Target, a bacterial type II toxin of the RelE/ParE family: MSYKIIPTEYFKQQVRRLQKSYPHIRNDLKGLSKILRQNHKAGRALGRGIYKIRLKSSDIPKGKRGGYRVITYVVDEEQKIRLLTIYIKPKKTTITDDEIMRIVQKEGLI

Starting binder, a nanobody (VHH): QVQLQESGGGLVQAGGSLRLSCAASGNDDDLRFMGWYRQAPGKEREFVAAITVSGFAVYADSVKGRFTISRDNAKNTVYLQMNSLKPEDTAVYYCASVLRGYWGQGTQVTVSS

Predicted structure:
């Protein structure tokens, strides 16, 4: 049985902000669902249950570096994958532990 | 892999102070988010405070302004300074690797009225 993918309110806010510059972001996010159905712990582990997934952006010219980074929080006990935030490289190069802690507290996940 | 050992619990009068310590060992990824939870008799374990490697701290509303979490990264030690203690703070306090699911054995804090 597949895990449920649940966007946080913060994640939805970031998608709306990015869509102004990356109008195909919602279609690109369909690729995220395929990745997570194959492996609910896809990406690089940042801490228990927190993962960073690279996702191609159809709005970035071919041959250029960059793409979306999606931060997920996987809860095996509930079979849920929460989408914490999304950003785009090279505009934002990394996400800090302080930012992750702020998000998980605000969303009531700790 | 992750080992957490709490100390500093005990009996204290209401209004008093107590300082908990947690000696931690493990890889850096497991120790990125450290914190404290507590469990009173007959209640579920609840979040108290957490701290990142950089020192950014978050607190449960019930302890804000009274408790301070800190860490010494060189010693891999996390502290909880508890001031203005109330009988409602009576619980077993657990050091935790937050979001990693590791907890220590716990240390008893009892606040008498």
């Amino acid at each position: 049985m597949s895990y449920k993918i649940i966007p946080t309110e913060y994640f939805k806010q970031q998608v709306r902000r990015l869509q102004k510059s990356y109008p195909h972001i919602r279609n690109d996010l369909k690729g995220l669902s395929k990745i997570l159905r194959q492996n609910h712990k896809a990406g690089r582990a940042l801490g228990r249950g927190i993962y960073k997934i690279r996702l191609k952006s159809s709005d970035i010219p071919k041959g250029k570096r960059g793409g979306y980074r999606v931060i997920t929080y996987v809860v095996d006990e509930e079979q849920k994958i929460r989408l914490l935030t999304i950003y785009i490289k090279p505009k934002k190069t990394t996400i800090t532990d302080d930012e992750i802690m702020r998000i998980v507290q605000k969303e009531g996940l700790i | 892999q992750v080992q957490l050992q709490e100390s500093g619990g005990g009996l204290v009068q209401a209004g008093g102070s107590l300082r908990l310590s947690c000696a931690a060992s493990g890889n850096d990824d497991d120790l990125r988010f450290m914190g404290w939870y507590r469990q009173a008799p007959g209640k579920e374990r609840e979040f108290v405070a957490a701290i990142t490697v950089s020192g950014f701290a978050v607190y449960a509303d019930s302890v804000k302004g009274r408790f301070t979490i800190s860490r010494d990264n060189a010693k891999n030690t996390v502290y909880l300074q508890m001031n203005s203690l109330k009988p409602e703070d009576t619980a077993v306090y657990y050091c935790a690797s937050v979001l990693r699911g590791y907890w220590g054995q716990g240390t008893q804090v009892t606040v008498s009225s």

The site combined a helical face of the target (D97, D98, I100, M101, R102, V104, Q105) with strand residues L46, G47, I50 and Y73 and loop residues R48, L109 and I110. The nanobody engaged it through all three CDRs and framework residue F47. Numbering is sequential along each chain and follows no antibody scheme.

All structures and effects on binding were computed, and none was measured. Each mutant was made from, and compared with, the best design so far, termed the baseline.

## Mutant 1: F33H

Binder F33, in CDR1, lay against target D97, I100 and M101. Histidine there ranked higher, and the mutant became the baseline. H33 still touched I100 and M101 and hydrogen-bonded to target R48 and the D97 backbone. Binder D29 and D30 also gained hydrogen bonds to R48, while binder R32 lost its bond to the target L46 backbone and sat near the like-charged R48. A ring able to both pack and hydrogen-bond probably suited this partly polar spot.

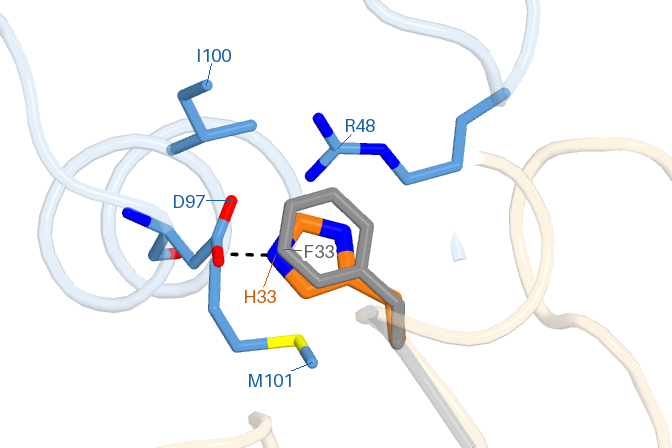
F33H, with the old side chain in gray, the new one in orange, and target R48, D97, I100 and M101 in blue. Here and below, any dashes link polar atoms that lie close in one sampled model; the text goes by what most predictions agree on, which may be fewer bonds.

## Mutant 2: D30G

Binder D30, in CDR1, hydrogen-bonded to the backbone of target R48. The glycine mutant was less likely to bind, by the model. G30 made no steady contact, and although binder H33 now touched target D97, this apparently did not make up for the lost bond.

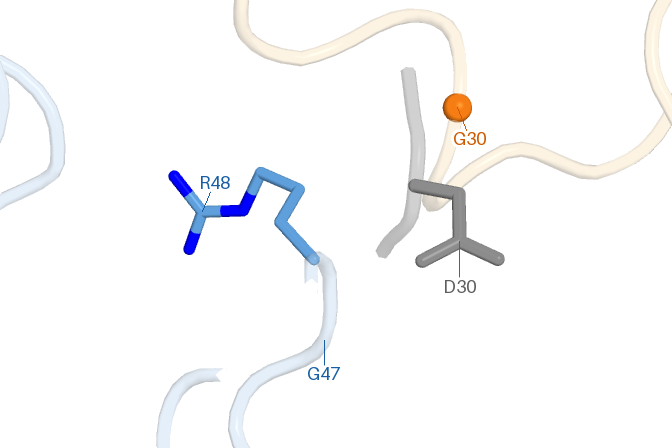
D30G beside target G47 and R48.

## Mutant 3: L99E

Binder L99, in CDR3, contacted target R48, Y73 and V104, and its backbone hydrogen-bonded to Y73. Glutamate was predicted to diminish binding sharply. No reliable pose emerged, but burying a charge in largely nonpolar surroundings was a plausible cause.

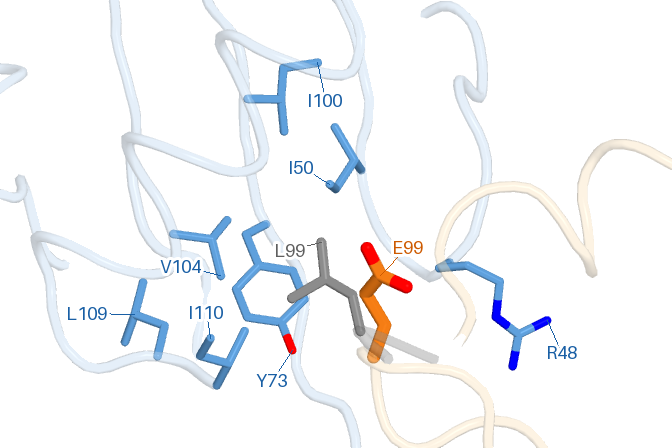
L99E among target R48, I50, Y73, V104 and I110.

## Mutant 4: F56W

Binder F56, in CDR2, rested on target D98, M101 and R102. With tryptophan, the design ranked far lower and could not be placed with confidence. The larger ring may not have fitted against the helix.

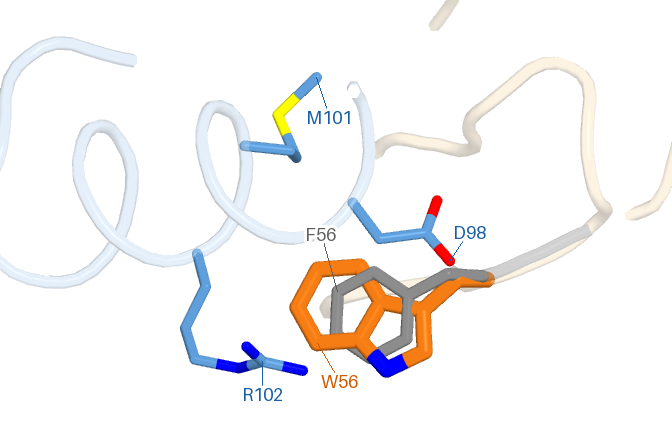
F56W with target D98, M101 and R102.

## Mutant 5: I51L, T52I, F56L

Three CDR2 residues changed together. I51 had only grazed target M101, T52 had touched D97, D98 and M101 and hydrogen-bonded to D98, and F56 had covered D98, M101 and R102. The mutant was much less likely to bind, by the model, and its pose was uncertain. Isoleucine lacks the hydroxyl of T52, but the loss could not be assigned to one substitution.

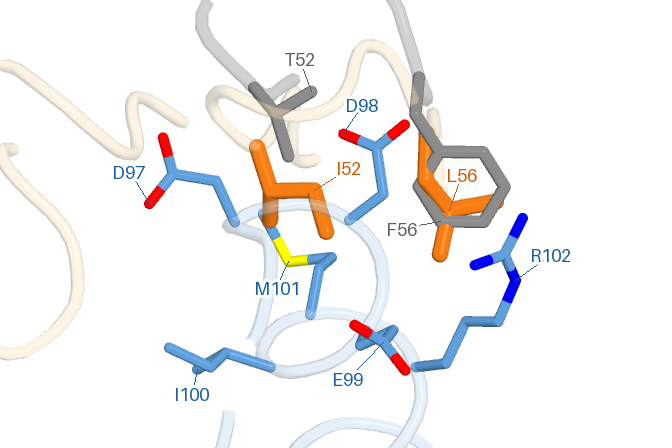
T52I and F56L, laid onto the earlier design's pose, near target D97, D98, M101 and R102.

## Mutant 6: L99H

Histidine replaced the CDR3 leucine that met target R48, Y73 and V104. Predicted binding fell steeply, and no dependable pose was found. A flat, polar ring was presumably a poor stand-in for leucine's nonpolar branch.

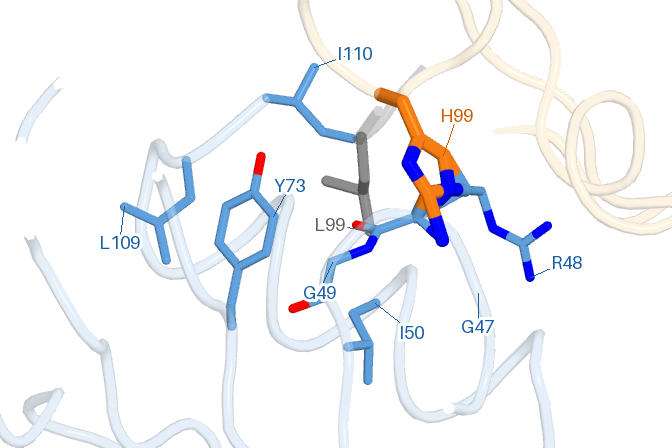
L99H near target R48, I50, Y73 and I110.

## Mutant 7: V58I

Binder V58, in CDR2, sat against target M101 and Q105. Isoleucine, just one carbon larger, ranked far lower. It touched the same residues, and binder H33 gained contact with target D97, but binder D29 and D30 lost their hydrogen bonds to target R48. The added bulk may have nudged the nanobody, although the local contacts did not explain so large a drop.

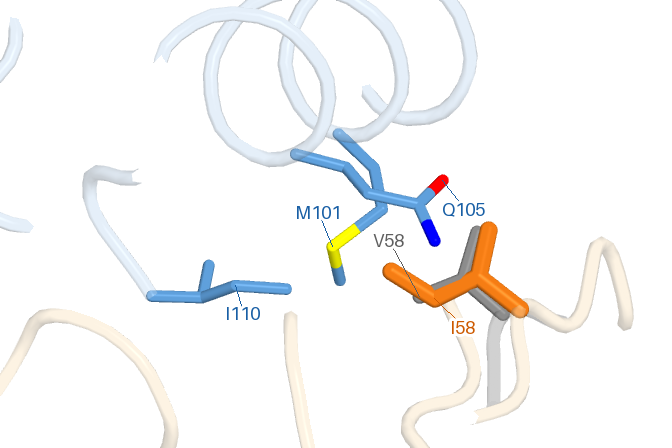
V58I with target M101, Q105 and I110.

## Mutant 8: S54P

Binder S54, in CDR2, hydrogen-bonded to target D98. Proline was predicted to diminish binding greatly, and the complex had no trustworthy pose. Proline cannot donate a hydrogen bond and restricts the backbone, and either property could have disturbed the loop's hold on D98.

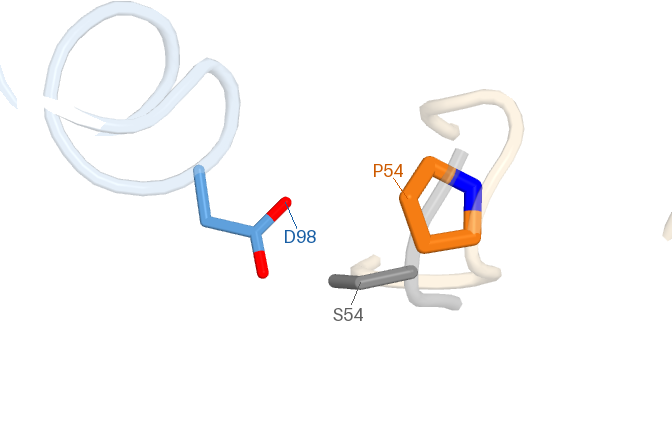
S54P next to target D98.

## Mutant 9: H33V

Binder H33 contacted target R48, I100 and M101 and hydrogen-bonded to R48 and the D97 backbone. Valine left the design far less likely to bind, by the model. The pose shifted, and V33 touched only D97 and M101. Binder D29 and D30 lost their bonds to R48, while binder R32 and L99 gained bonds to the target backbone at L46 and R48, respectively. Valine was probably too short to fill the space that either ring had occupied.

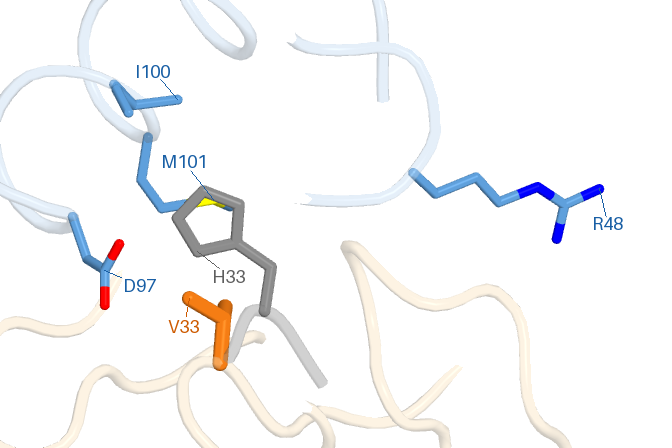
H33V with target R48, D97, I100 and M101.

## Mutant 10: T52V

This substitution exchanged the hydroxyl of binder T52, which touched target D97, D98 and M101 and hydrogen-bonded to D98, for a methyl group. The mutant ranked lower. V52 stayed against D97 and M101 but lost D98. In CDR1, D29 and D30 lost their bonds to target R48, and R32 no longer packed against target D97. Because valine and threonine are similar in shape, the missing hydroxyl was the likely cause.

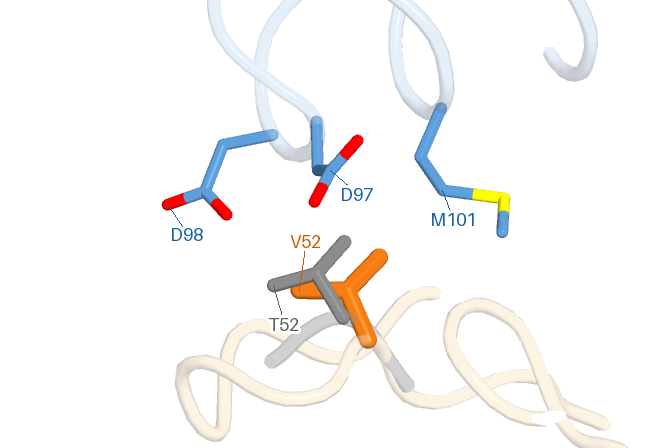
T52V beside target D97, D98 and M101.

## Mutant 11: D30T, L99V, R100E

Binder D30 had bonded to the target R48 backbone, L99 had contacted R48, Y73 and V104, and R100, also in CDR3, had lain against R48. Together, the substitutions were predicted to diminish binding severely, and no credible pose resulted. Positions 30 and 99 had already been sensitive to change, but the individual effects could not be separated.

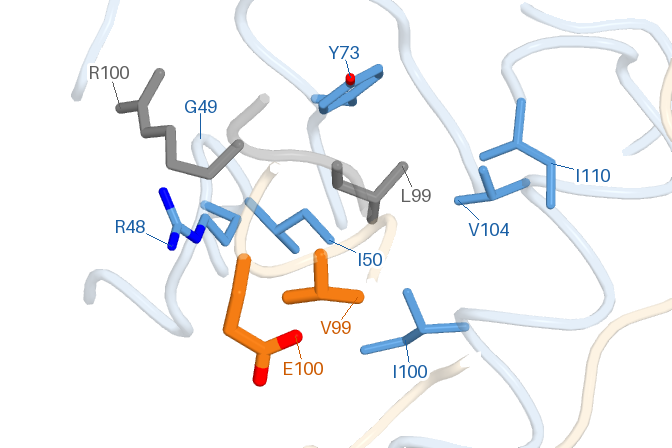
L99V and R100E near target R48, I50, Y73 and V104.

## Mutant 12: R100T

Binder R100, which lay against target R48, was replaced on its own by threonine. This was predicted to boost binding, and the mutant became the baseline. T100 kept the contact with R48, while binder L99 no longer touched that residue. Removing a positive charge beside the target's arginine probably relieved repulsion.

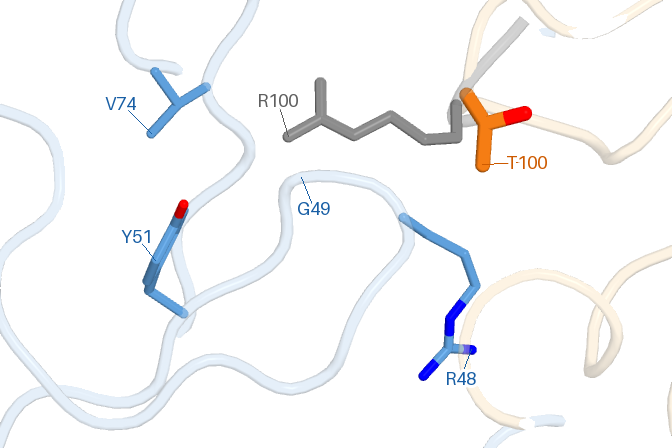
R100T with target R48, G49, Y51 and V74.

## Mutant 13: F56L

Leucine alone now replaced binder F56, which covered target D98, M101 and R102. The ranking was essentially unchanged, and the baseline was kept. L56 touched D98 and R102 but not M101, so an aromatic ring appeared dispensable. This suggested that the drop in mutant 5 involved I51L or T52I, although the baselines differed.

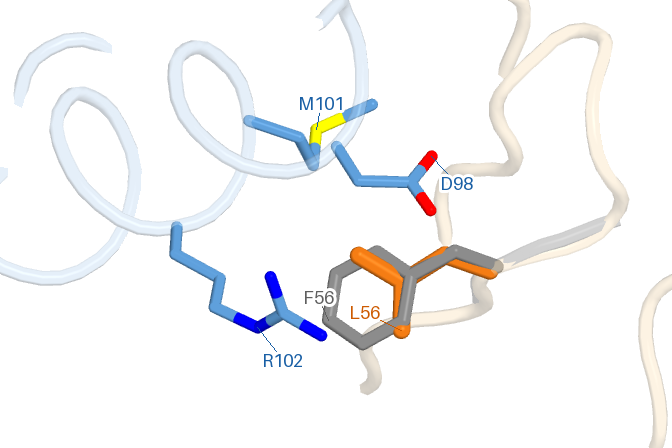
F56L against target D98, M101 and R102.

## Mutant 14: D29R

Binder D29, in CDR1, hydrogen-bonded to target R48 through its backbone. Reversing its charge left the design about as likely to bind, by the model, and the substitution was not retained. R29 kept the backbone bond, touched target L46 and bonded to the A45 backbone, but came close to the positive R44. These gains and the repulsion may have cancelled.

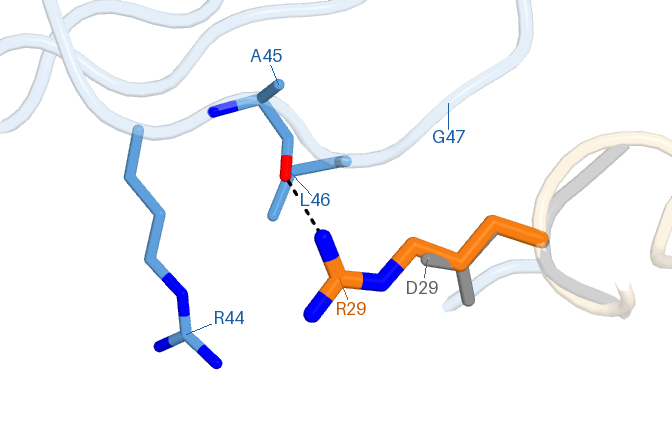
D29R near target R44, A45, L46 and G47.

## Mutant 15: F56G

Glycine removed the side chain by which binder F56 met target D98, M101 and R102. The mutant ranked far lower. G56 only brushed D98. Binder D30 and L99 lost their hydrogen bonds to target R48 and Y73, respectively, and binder R32 stopped packing against target D97. Taken with the tryptophan and leucine results, this pointed to a need for a medium-sized nonpolar side chain.

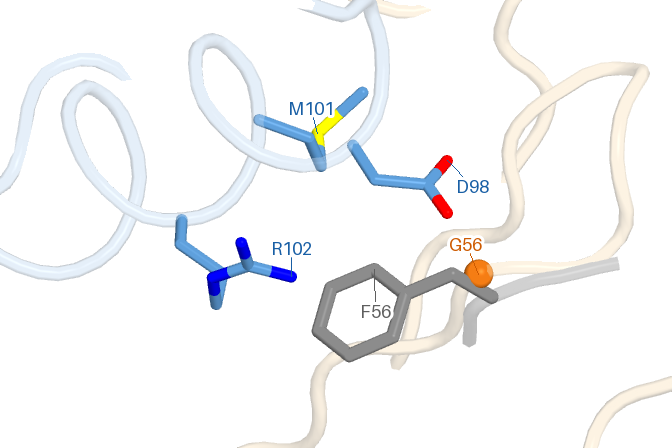
F56G with target D98, M101 and R102.

## Mutant 16: H33F, V53R, F56L

Binder H33 had touched target R48, I100 and M101 and bonded to R48 and the D97 backbone. V53, in CDR2, had made no lasting contact, and F56 had rested on target D98, M101 and R102. The combination ranked higher and became the baseline.

F33 contacted target I50, D97, I100 and M101, R53 formed a salt bridge with D97, and L56 covered the same residues as F56. Binder R32 left target R48 and regained its bond to the L46 backbone, binder L99 reached target I50, and binder D29 lost its bond to R48. The salt bridge was a plausible contributor, since F56L alone had been neutral and phenylalanine had earlier ranked below histidine. However, V53R was never tested alone.

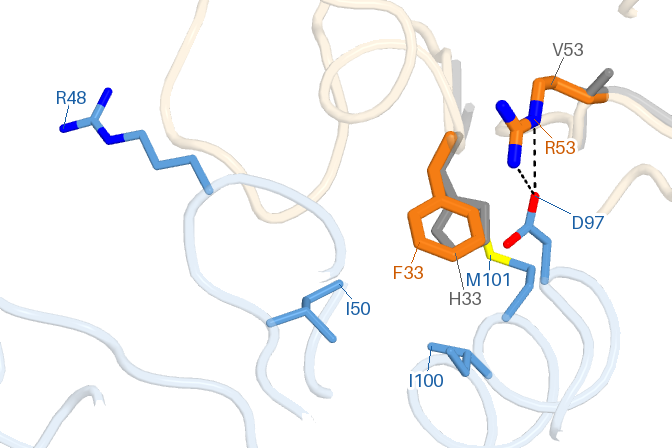
H33F and V53R with target R48, I50, D97, I100 and M101.

## Final design

Mutant 16 was the best design overall: QVQLQESGGGLVQAGGSLRLSCAASGNDDDLRFMGWYRQAPGKEREFVAAITRSGLAVYADSVKGRFTISRDNAKNTVYLQMNSLKPEDTAVYYCASVLTGYWGQGTQVTVSS

It differed from the start by V53R, F56L and R100T, position 33 having returned to phenylalanine. It ranked far higher than the start, and its interface was predicted with confidence.

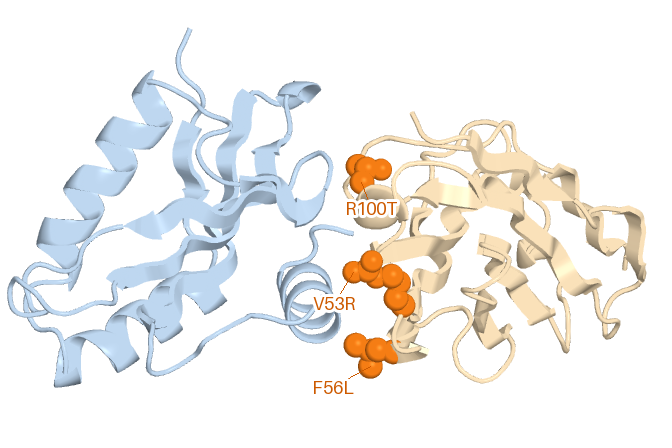
The final complex, with the target in pale blue, the binder in pale orange, and side chains that differ from the start as orange spheres.

## What the predictions favored

At the target's acidic D97 and D98, the predictions favored hydroxyl-bearing binder residues T52 and S54 facing D98, and the best design paired D97 with arginines at binder positions 32 and 53. Around target M101, they favored closely fitted side chains: a histidine or phenylalanine ring at binder position 33, leucine or phenylalanine at 56, and valine at 58. Binder L99 was preferred against the largely nonpolar patch of target I50, Y73, V104 and I110. Near target R48, the model favored aspartate at binder position 30 and uncharged threonine over arginine at 100, while position 29 tolerated either charge.

The changes to avoid, by these predictions, were polar or charged residues at binder position 99, extra bulk at 56 or 58, loss of the side chain at 30 or 56, valine at 33, removal of the hydroxyl at 52, and proline at 54.